# Side-chain swaps in a minibinder against a GntR family regulator

A tryptophan on one of the target's helices marked the binding site, flanked by nonpolar residues and, farther out, by histidines and charged side chains. The target was a DNA-binding GntR family transcriptional regulator from Actinomycetes, and the binder was a 69-residue protein of four helices.

Target sequence: MAKADTSQADTSRRKTSKGEPAAGERAQRTRGKRSLPDQVAAHVRELIMSGQLRFPEFVRLDQVAGDLGISVTPVREGLLTLRAEGLLQLEPRRGFMVAPLSGDDVRDLFWVQAQLEGELAARATPRLSDDDLATLDELQRGLAGALADGRLDEIEDLNHRFHHLLAMAGRSPKLTWFLGQAVKHTPSRYYETIDGWVQASVDDHYPILEALHARDPEAARIAMQEHIRHAGELLGRHVDRRPEE

Starting binder: MSEFSKEVLDLFDELVDEGKTADEIYDILLEFAREKGKDSSEFMRALRFSFDMSGDEEQKALLATFIVR

Structure prediction before any mutation:
């Protein structure tokens, strides 16, 4: 009798069904975790961070609704979220405008990242195994080789793996959570075209590695902070030369 | 949002449910991106989308380690 029920009766995963869940079940589980306004906010945030939507442009609610196949009500709700986060400004009688991001805003965002990554690196230092250190050395050798050969996609992958290992070894979900919040408010492209960015990404790792091999947490903190501060200055200067973008 | 970004999120959720380690998840997602012909920038944007869409604090923290500079 109640077995034919369908709504929220099956909140647990279908753990004992042998075979894979049906495509409809998988889509429904995914959809149930994400509200329409959250989807709008994520979509528009990436339009902003990728540079497809820029200060002083206005978000066109009908276009976003059409792009996502939804009504304008959840679009407006998602945009209010972005306004609360400072990514949009509500202009009376004109709508939602993309907020400007200055070079100093970039420097501040990277200052936050520097404190968090520095602390994670310091905590990681006494926790890294000898195998972890060997892995970091190999990543750095790969970075140097990729730089010499101009293999930019490989540089980005190896750099992310380098920072990922240190962040994980720092063992702080709260610090990494805040780090992710700061990162999602930074531009999501342009980095390889910024003068000095790729070279700094490789060169700045050497002082970090020196500190890690010395098992010196404070030196690791300082080296990581300087690395991230340096990245923030490079991007900040880039933004200064193209104000309002 | 692209279909690729949705596919990455769905695959991430599946790999977490299977109990994969963080390194296994990153490697599988990266290989998926390469098989789809996506460059590093497209892959990173998909990971940022997954970070943004995750409601689970632990999953968000894991994804944050994938998108760090």
């Amino acid at each position: 009798m109640a077995k034919a029920d369908t709504s929220q009766a099956d909140t647990s995963r279908r753990k004992t069904s042998k075979g894979e869940p049906a495509a409809g079940e998988r889509a429904q589980r995914t959809r149930g975790k994400r509200s329409l306004p959250d989807q709008v906010a994520a979509h528009v945030r990436e339009l902003i961070m990728s540079g497809q939507l820029r200060f002083p442009e206005f978000v066109r609610l009908d276009q976003v609704a059409g792009d996502l196949g939804i009504s304008v009500t959840p679009v407006r709700e998602g945009l209010l979220t972005l306004r609360a986060e400072g990514l949009l400004q509500l202009e009376p009688r004109r709508g939602f405008m993309v907020a400007p991001l200055s070079g100093d805003d970039v420097r501040d965002l990277f200052w936050v990242q520097a404190q968090l990554e520095g602390e994670l690196a310091a905590r990681a230092t006494p926790r890294l195994s000898d195998d972890d250190l060997a892995t970091l050395d190999e990543l750095q050798r790969g970075l140097a080789g990729a730089l010499a050969d101009g293999r930019l996609d490989e540089i980005e992958d190896l750099n992310h793996r380098f920072h990922h290992l240190l962040a994980m070894a720092g063992r702080s979900p709260k610090l990494t959570w805040f780090l992710g919040q700061a990162v999602k408010h930074t531009p999501s492209r342009y980095y390889e075209t910024i003068d000095g960015w790729v070279q700094a990404s490789v060169d700045d790792h050497y002082p970090i590695l020196e500190a890690l091999h010395a098992r010196d947490p404070e030196a690791a903190r300082i080296a990581m902070q300087e690395h991230i501060r340096h990245a923030g200055e490079l991007l900040g200067r880039h933004v200064d030369r193209r104000p309002e973008e | 949002m692209s279909e690729f970004s949705k596919e990455v999120l769905d695959l991430f959720d599946e790999l977490v449910d299977e109990g994969k380690t963080a390194d296994e998840i990153y490697d599988i997602l990266l290989e998926f991106a390469r098989e789809k012909g996506k460059d590093s920038s497209e892959f990173m944007r998909a990971l940022r989308f997954s970070f943004d869409m995750s409601g689970d604090e632990e999953q968000k923290a894991l994804l944050a380690t994938f998108i760090v500079r």

All structures were predicted, and every binding outcome was computed from them rather than measured. Each mutant carried swaps in the binder and was compared with the parent sequence, meaning the best design up to that point.

## Leu30 to Lys

Leu30, in helix 2, only grazed target Asp157 and Arg161. With Lys there, the mutant was predicted to bind on par with the parent sequence, and the swap was not kept. Lys30 rested against target Asp157 without forming a salt bridge, and the nearby arginine may have offset any attraction.

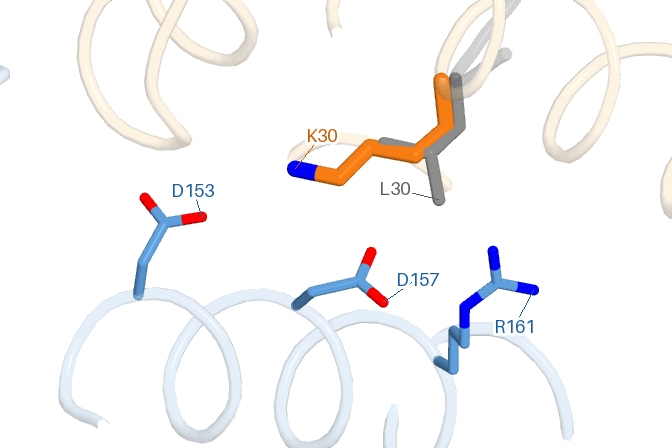
Leu30 to Lys, with the old side chain gray, the new one orange, and target Asp153, Asp157 and Arg161 blue. Each close-up shows one of several predicted models, with close polar atoms joined by dashes; the text goes by what most predictions agree on, which may be fewer bonds.

## Met44 to Gln

Met44, in helix 3, lay against target His160. For predicted binding, the swap to Gln was beneficial, and this mutant became the parent sequence. Gln44 kept the same contact, while binder Arg48 settled against target Val183 and lost its bonds to target Glu46 and the Lys184 backbone. An amide may suit the polar histidine better, although the contacts did not clearly explain the gain.

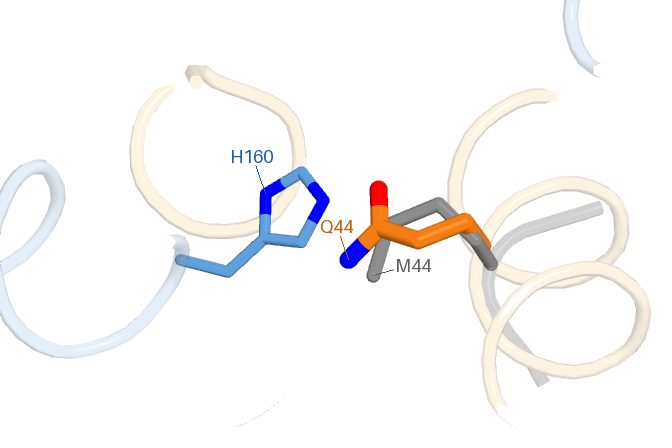
Met44 to Gln beside target His160.

## Asp13 to Gln

Asp13, in helix 1, made only marginal contact with target Arg31 in the parent sequence. In a word, the prediction for Gln was neutral, and Asp stayed. Gln13 merely brushed target Gln28 and Gly32, suggesting that this edge position contributed little.

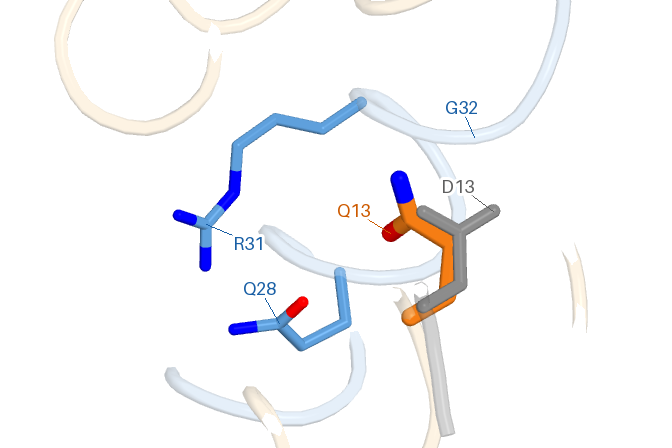
Asp13 to Gln near target Gln28, Arg31 and Gly32.

## Arg48 to Glu and Thr65 to Leu

Arg48, in helix 3, hydrogen-bonded to the target backbone at Val183 and Thr186. Thr65, in helix 4, hydrogen-bonded to target His164 and touched Ala167, Met168 and Thr176. The double mutant was predicted to bind far more loosely and was discarded. Glu48 touched only target Lys184, and Leu65 kept the packing but lost the hydrogen bonds. Neither new side chain could replace the old one as a donor, so either swap could have been responsible.

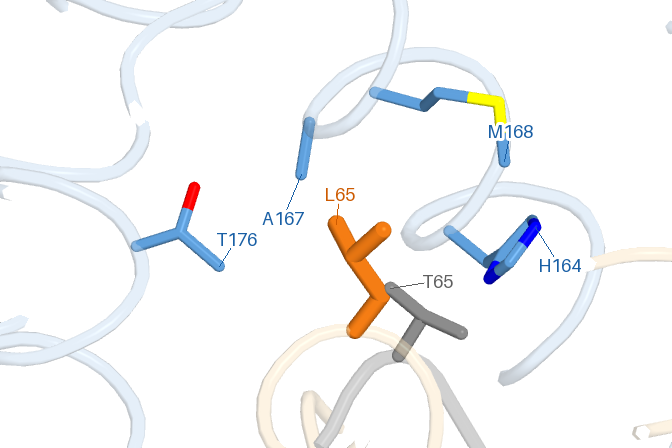
Thr65 to Leu among target His164, Ala167, Met168 and Thr176.

## Lys60 to Gln

Lys60, in helix 4, lay against the target's tryptophan, Trp177. As far as modelled binding went, Gln was neutral, and the parent sequence stood. Gln60 kept the packing and added a hydrogen bond to the tryptophan, perhaps worth little in competition with water.

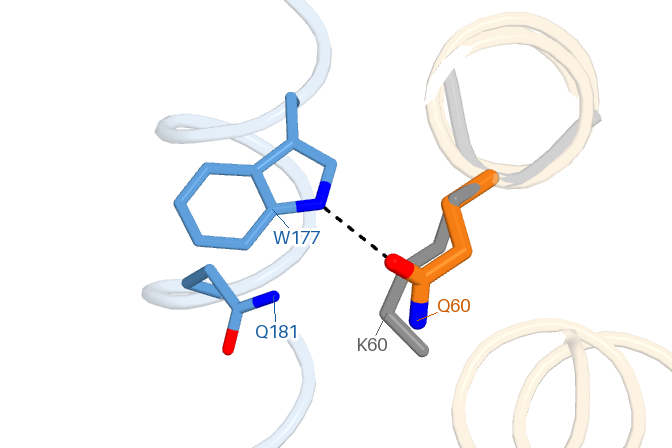
Lys60 to Gln with target Trp177 and Gln181.

## Ile67 to Arg

Ile67, at the end of helix 4, made a nonpolar contact with target Val183. The computed verdict on Arg was far worse, and Ile was retained. The mutant could not be placed reliably on the target, possibly because a long, charged side chain fitted poorly on this hydrophobic patch.

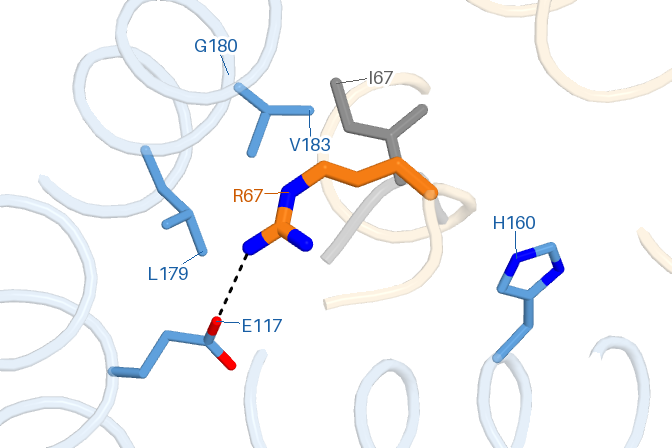
Ile67 to Arg with target Glu117, His160, Leu179, Gly180 and Val183.

## Arg34 to Phe and Ser40 to Asn

Binder Arg34, in helix 2, formed a salt bridge with target Asp157. Ser40, in helix 3, hydrogen-bonded to target Asp153 and touched Glu156. Much looser binding was predicted for the mutant, and neither swap was kept. No dependable binding geometry emerged. Both swaps altered polar partners of one acidic patch, which may explain the loss, but their effects could not be separated.

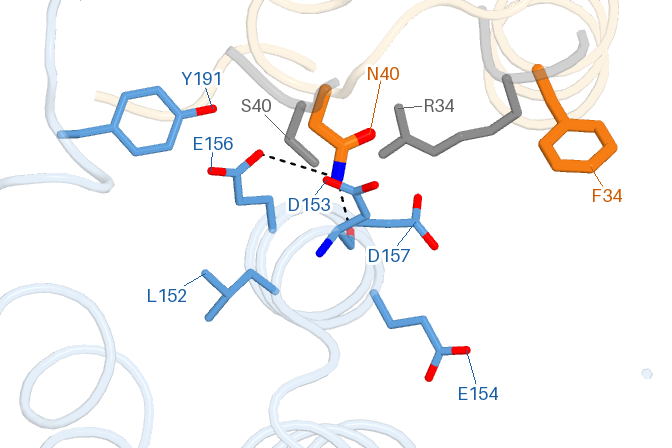
Arg34 to Phe and Ser40 to Asn near target Asp153, Glu156 and Asp157.

## Asp39 to His

Asp39, in the loop before helix 3, sat close to the similarly charged target Asp153. The swap to His was neutral for predicted binding and was not adopted. His39 touched target Tyr190 and Tyr191 and hydrogen-bonded to Glu192. Binder Ser41 and Glu42 also gained hydrogen bonds, but binder Ser40 lost one to target Asp153, so gains and losses may have cancelled.

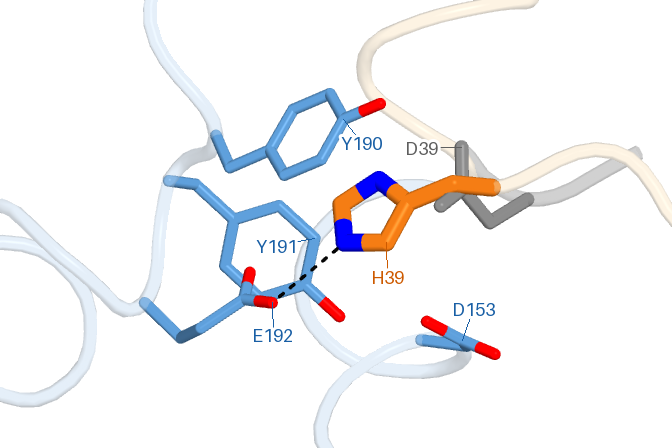
Asp39 to His with target Asp153, Tyr190, Tyr191 and Glu192.

## Met53 to Arg

Met53, in helix 3, nestled against target Arg34, Gln39 and Ala42, with its backbone hydrogen-bonded to that arginine. The prediction for Arg was, in short, much worse, and Met remained. Arg53 kept the backbone bond but lost contact with target Gln39 and brought its positive charge close to target Arg34. Repulsion was the likely cause.

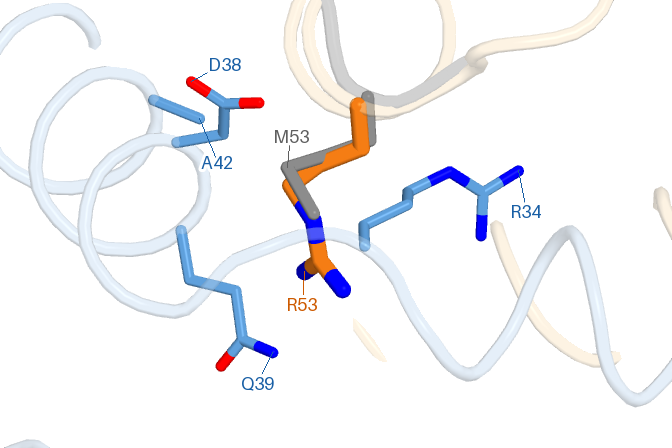
Met53 to Arg beside target Arg34, Asp38, Gln39 and Ala42.

## Ile67 to Tyr

Ile67, the partner of target Val183, was next swapped for Tyr. This mutant was expected to bind more loosely than the parent sequence and was set aside. Tyr67 still reached target Val183, and it both touched Gly180 and hydrogen-bonded to its backbone. Taken with the Arg mutant, this suggested a preference for a compact, nonpolar side chain.

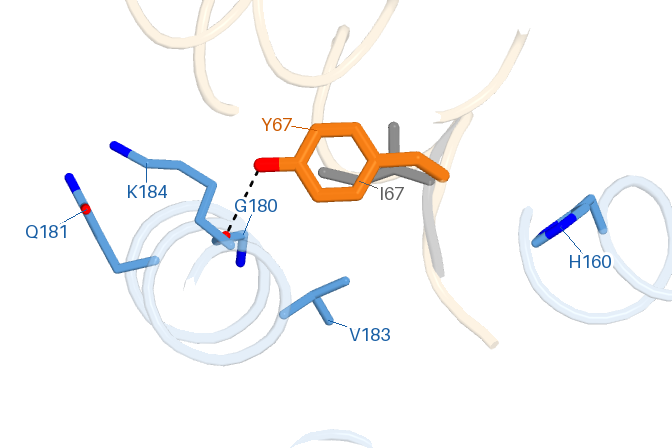
Ile67 to Tyr near target Gly180, Val183 and Lys184.

## Ser41 to Pro and Arg69 to Ile

Ser41, in helix 3, skimmed target Ser188. The C-terminal Arg69 formed a salt bridge with target Glu156, lay against His160, Tyr191 and Trp197, and bonded through its backbone to His163. Together the swaps were strongly detrimental to predicted binding and were dropped. The modelled complex was too uncertain to assign contacts. Proline may have disturbed the helix, or Ile may have fitted poorly at the terminus.

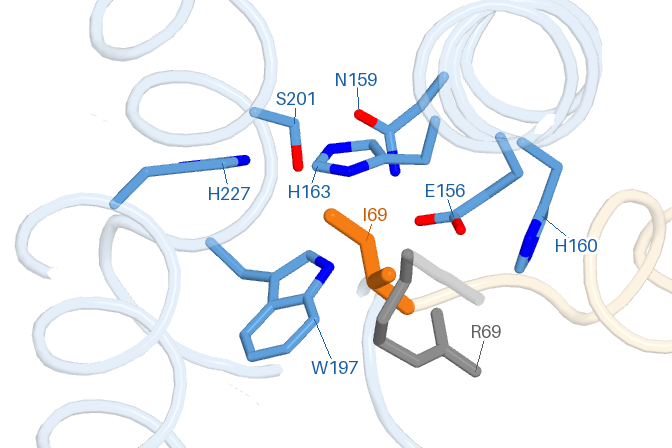
Arg69 to Ile, with the mutant overlaid on the earlier design's pose, near target Glu156, His160, His163 and Trp197.

## Phe51 to Tyr

Phe51, in helix 3, covered target Gly180, Gln181 and Lys184. In a word, the computed result for Tyr was worse, so Phe stayed. Tyr51 hydrogen-bonded to target Gln181 and the Trp177 backbone. These bonds may not have repaid the cost of stripping water from the hydroxyl and fitting it against the helix.

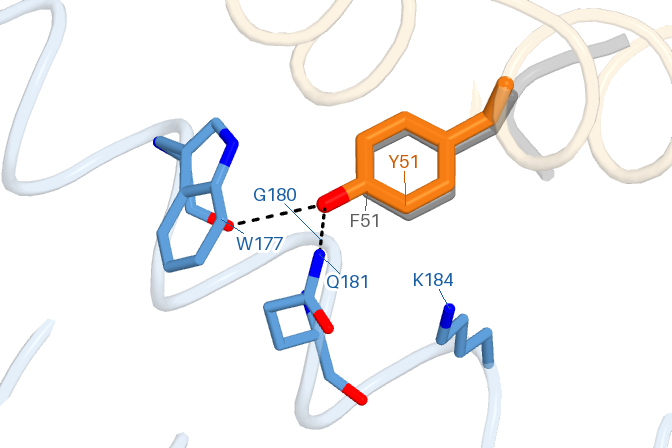
Phe51 to Tyr against target Trp177, Gly180, Gln181 and Lys184.

## Arg48 to Trp and Phe49 to Arg

Arg48 bonded to the target backbone at Val183 and Thr186, and its helix 3 neighbour Phe49 touched target Ala42. The mutant was modelled as a far looser binder and was not carried forward. Trp48 leaned on target Arg45, Met49 and Lys184 without the backbone bonds, while Arg49 kept the alanine contact and paired with target Glu46. Both mutants lacking Arg48 fared very poorly, hinting that its bonds mattered, although neither tested it alone.

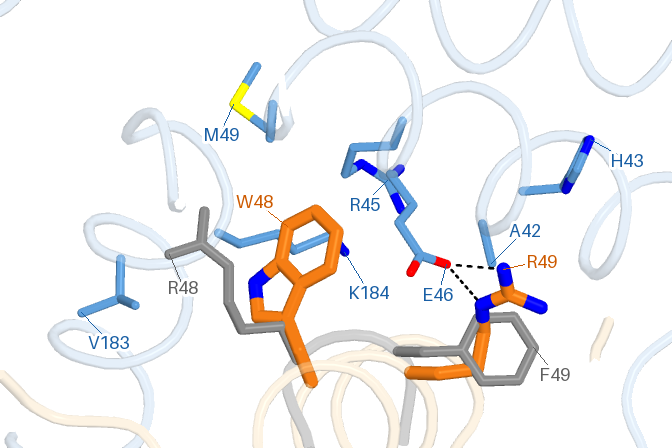
Arg48 to Trp and Phe49 to Arg with target Ala42, Arg45, Glu46, Met49 and Lys184.

## Arg34 to Leu

Binder Arg34, the salt-bridge partner of target Asp157, was here swapped alone. Leu was detrimental to expected binding, and Arg was retained. Leu34 found no lasting contact with the target, and binder Ser40 lost its bond to the target Asp153 backbone. A positive charge probably helped hold this acidic patch, consistent with the earlier mutant containing Phe34.

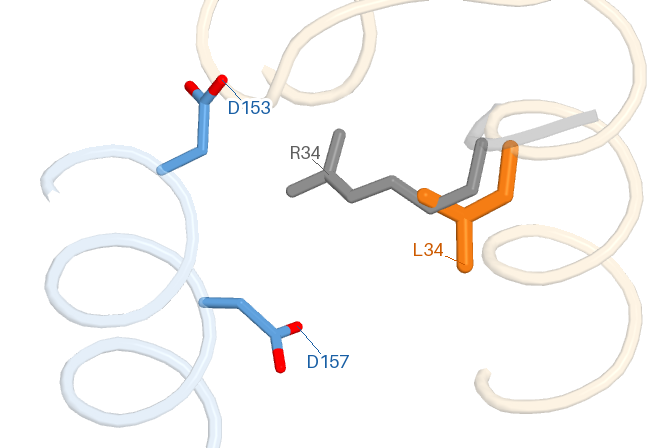
Arg34 to Leu near target Asp153 and Asp157.

## Met1 to Leu and Ser41 to Thr

The N-terminal Met1 touched target His43 and Leu68 and bonded through its backbone to that histidine, while binder Ser41 scarcely reached target Ser188. The prediction for the pair was far worse, and the parent sequence was unchanged. No trustworthy arrangement of the complex was obtained, leaving the large effect of these conservative swaps unexplained.

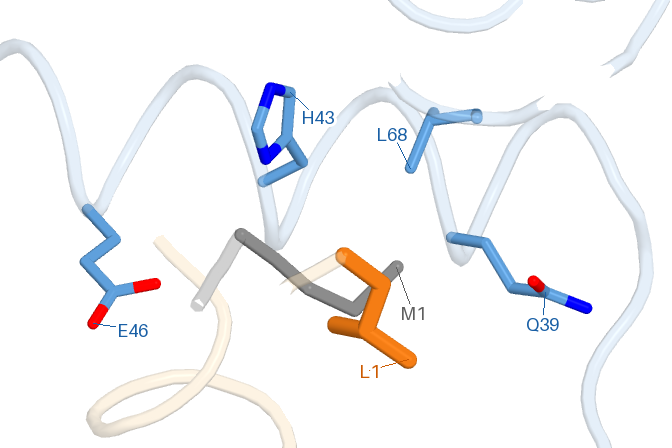
Met1 to Leu, with the mutant overlaid on the earlier design's pose, near target Gln39, His43, Glu46 and Leu68.

## Lys60 to Gln and Arg69 to Gln

Lys60 rested on target Trp177, while Arg69 paired with target Glu156 and contacted His160, His163, Tyr191 and Trp197. The mutant was predicted to bind more tightly and became the parent sequence. Gln60 again hydrogen-bonded to target Trp177, and Gln69 kept only its backbone bond to target His163. Since Lys60 to Gln alone had been neutral, the gain probably came from Arg69 to Gln or from the combination. The sparser contacts did not explain it.

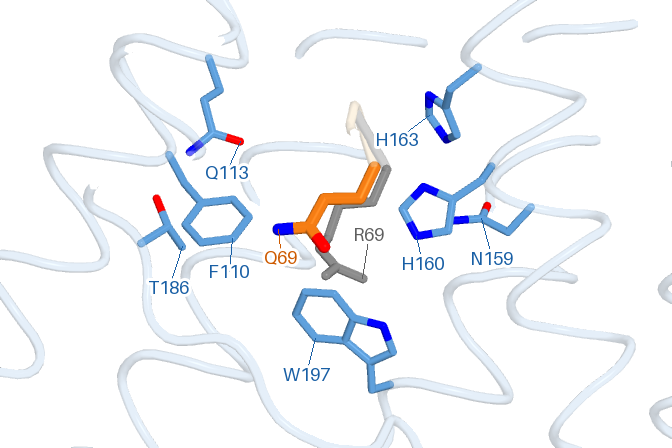
Arg69 to Gln near target Asn159, His160, His163 and Trp197.

## Asp52 to Asn and Phe66 to Tyr

Asp52, in helix 3, formed salt bridges with target Arg45 and Lys184 and touched Ala42. Phe66, in helix 4, lay against target His164. For computed binding the pair was detrimental, and it was not kept. Both new residues preserved the packing, but the uncharged Asn52 lost the salt bridges. That loss was a plausible cause, though neither swap was tested alone.

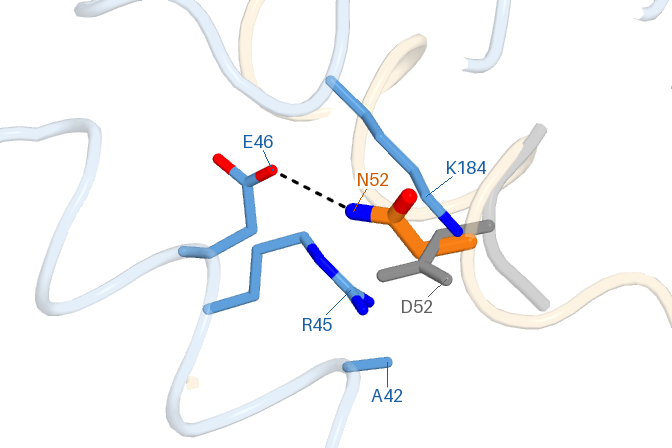
Asp52 to Asn with target Ala42, Arg45, Glu46 and Lys184.

## The resulting design and the target's preferences

The best design combined Met44 to Gln, Lys60 to Gln and Arg69 to Gln. It was predicted to bind better than the starting binder, and its interface was modelled with confidence.

Final binder: MSEFSKEVLDLFDELVDEGKTADEIYDILLEFAREKGKDSSEFQRALRFSFDMSGDEEQQALLATFIVQ

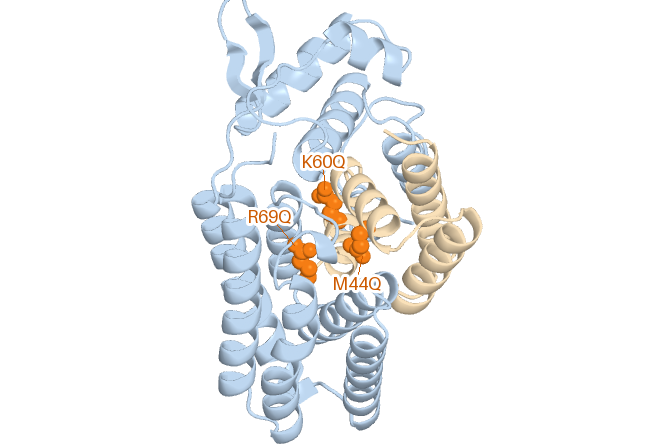
The whole final complex, with the target pale blue, the binder pale orange and the side chains that differ from the start as orange spheres.

The predictions favored an interface carried largely by binder helices 3 and 4. Nonpolar side chains were preferred at Phe51 over target Gly180, at Met53 beside target Arg34 and Ala42, and at Ile67 on target Val183. Around them, binder Arg34 supplied a positive charge to the acidic patch of target Asp153 and Asp157. Evidence from double mutants, and thus less certain, supported an acid at binder position 52 for target Arg45 and Lys184, and hydrogen-bonding side chains at binder Ser40, Arg48 and Thr65. Glutamine was favored at binder position 44 and, alongside Gln60, at position 69, while positions 13, 30 and 39 tolerated the swaps tried.

The predictions argued against placing a positive charge beside target Arg34, making binder Arg34 hydrophobic, or putting larger polar side chains at binder positions 51 and 67, even when these added hydrogen bonds.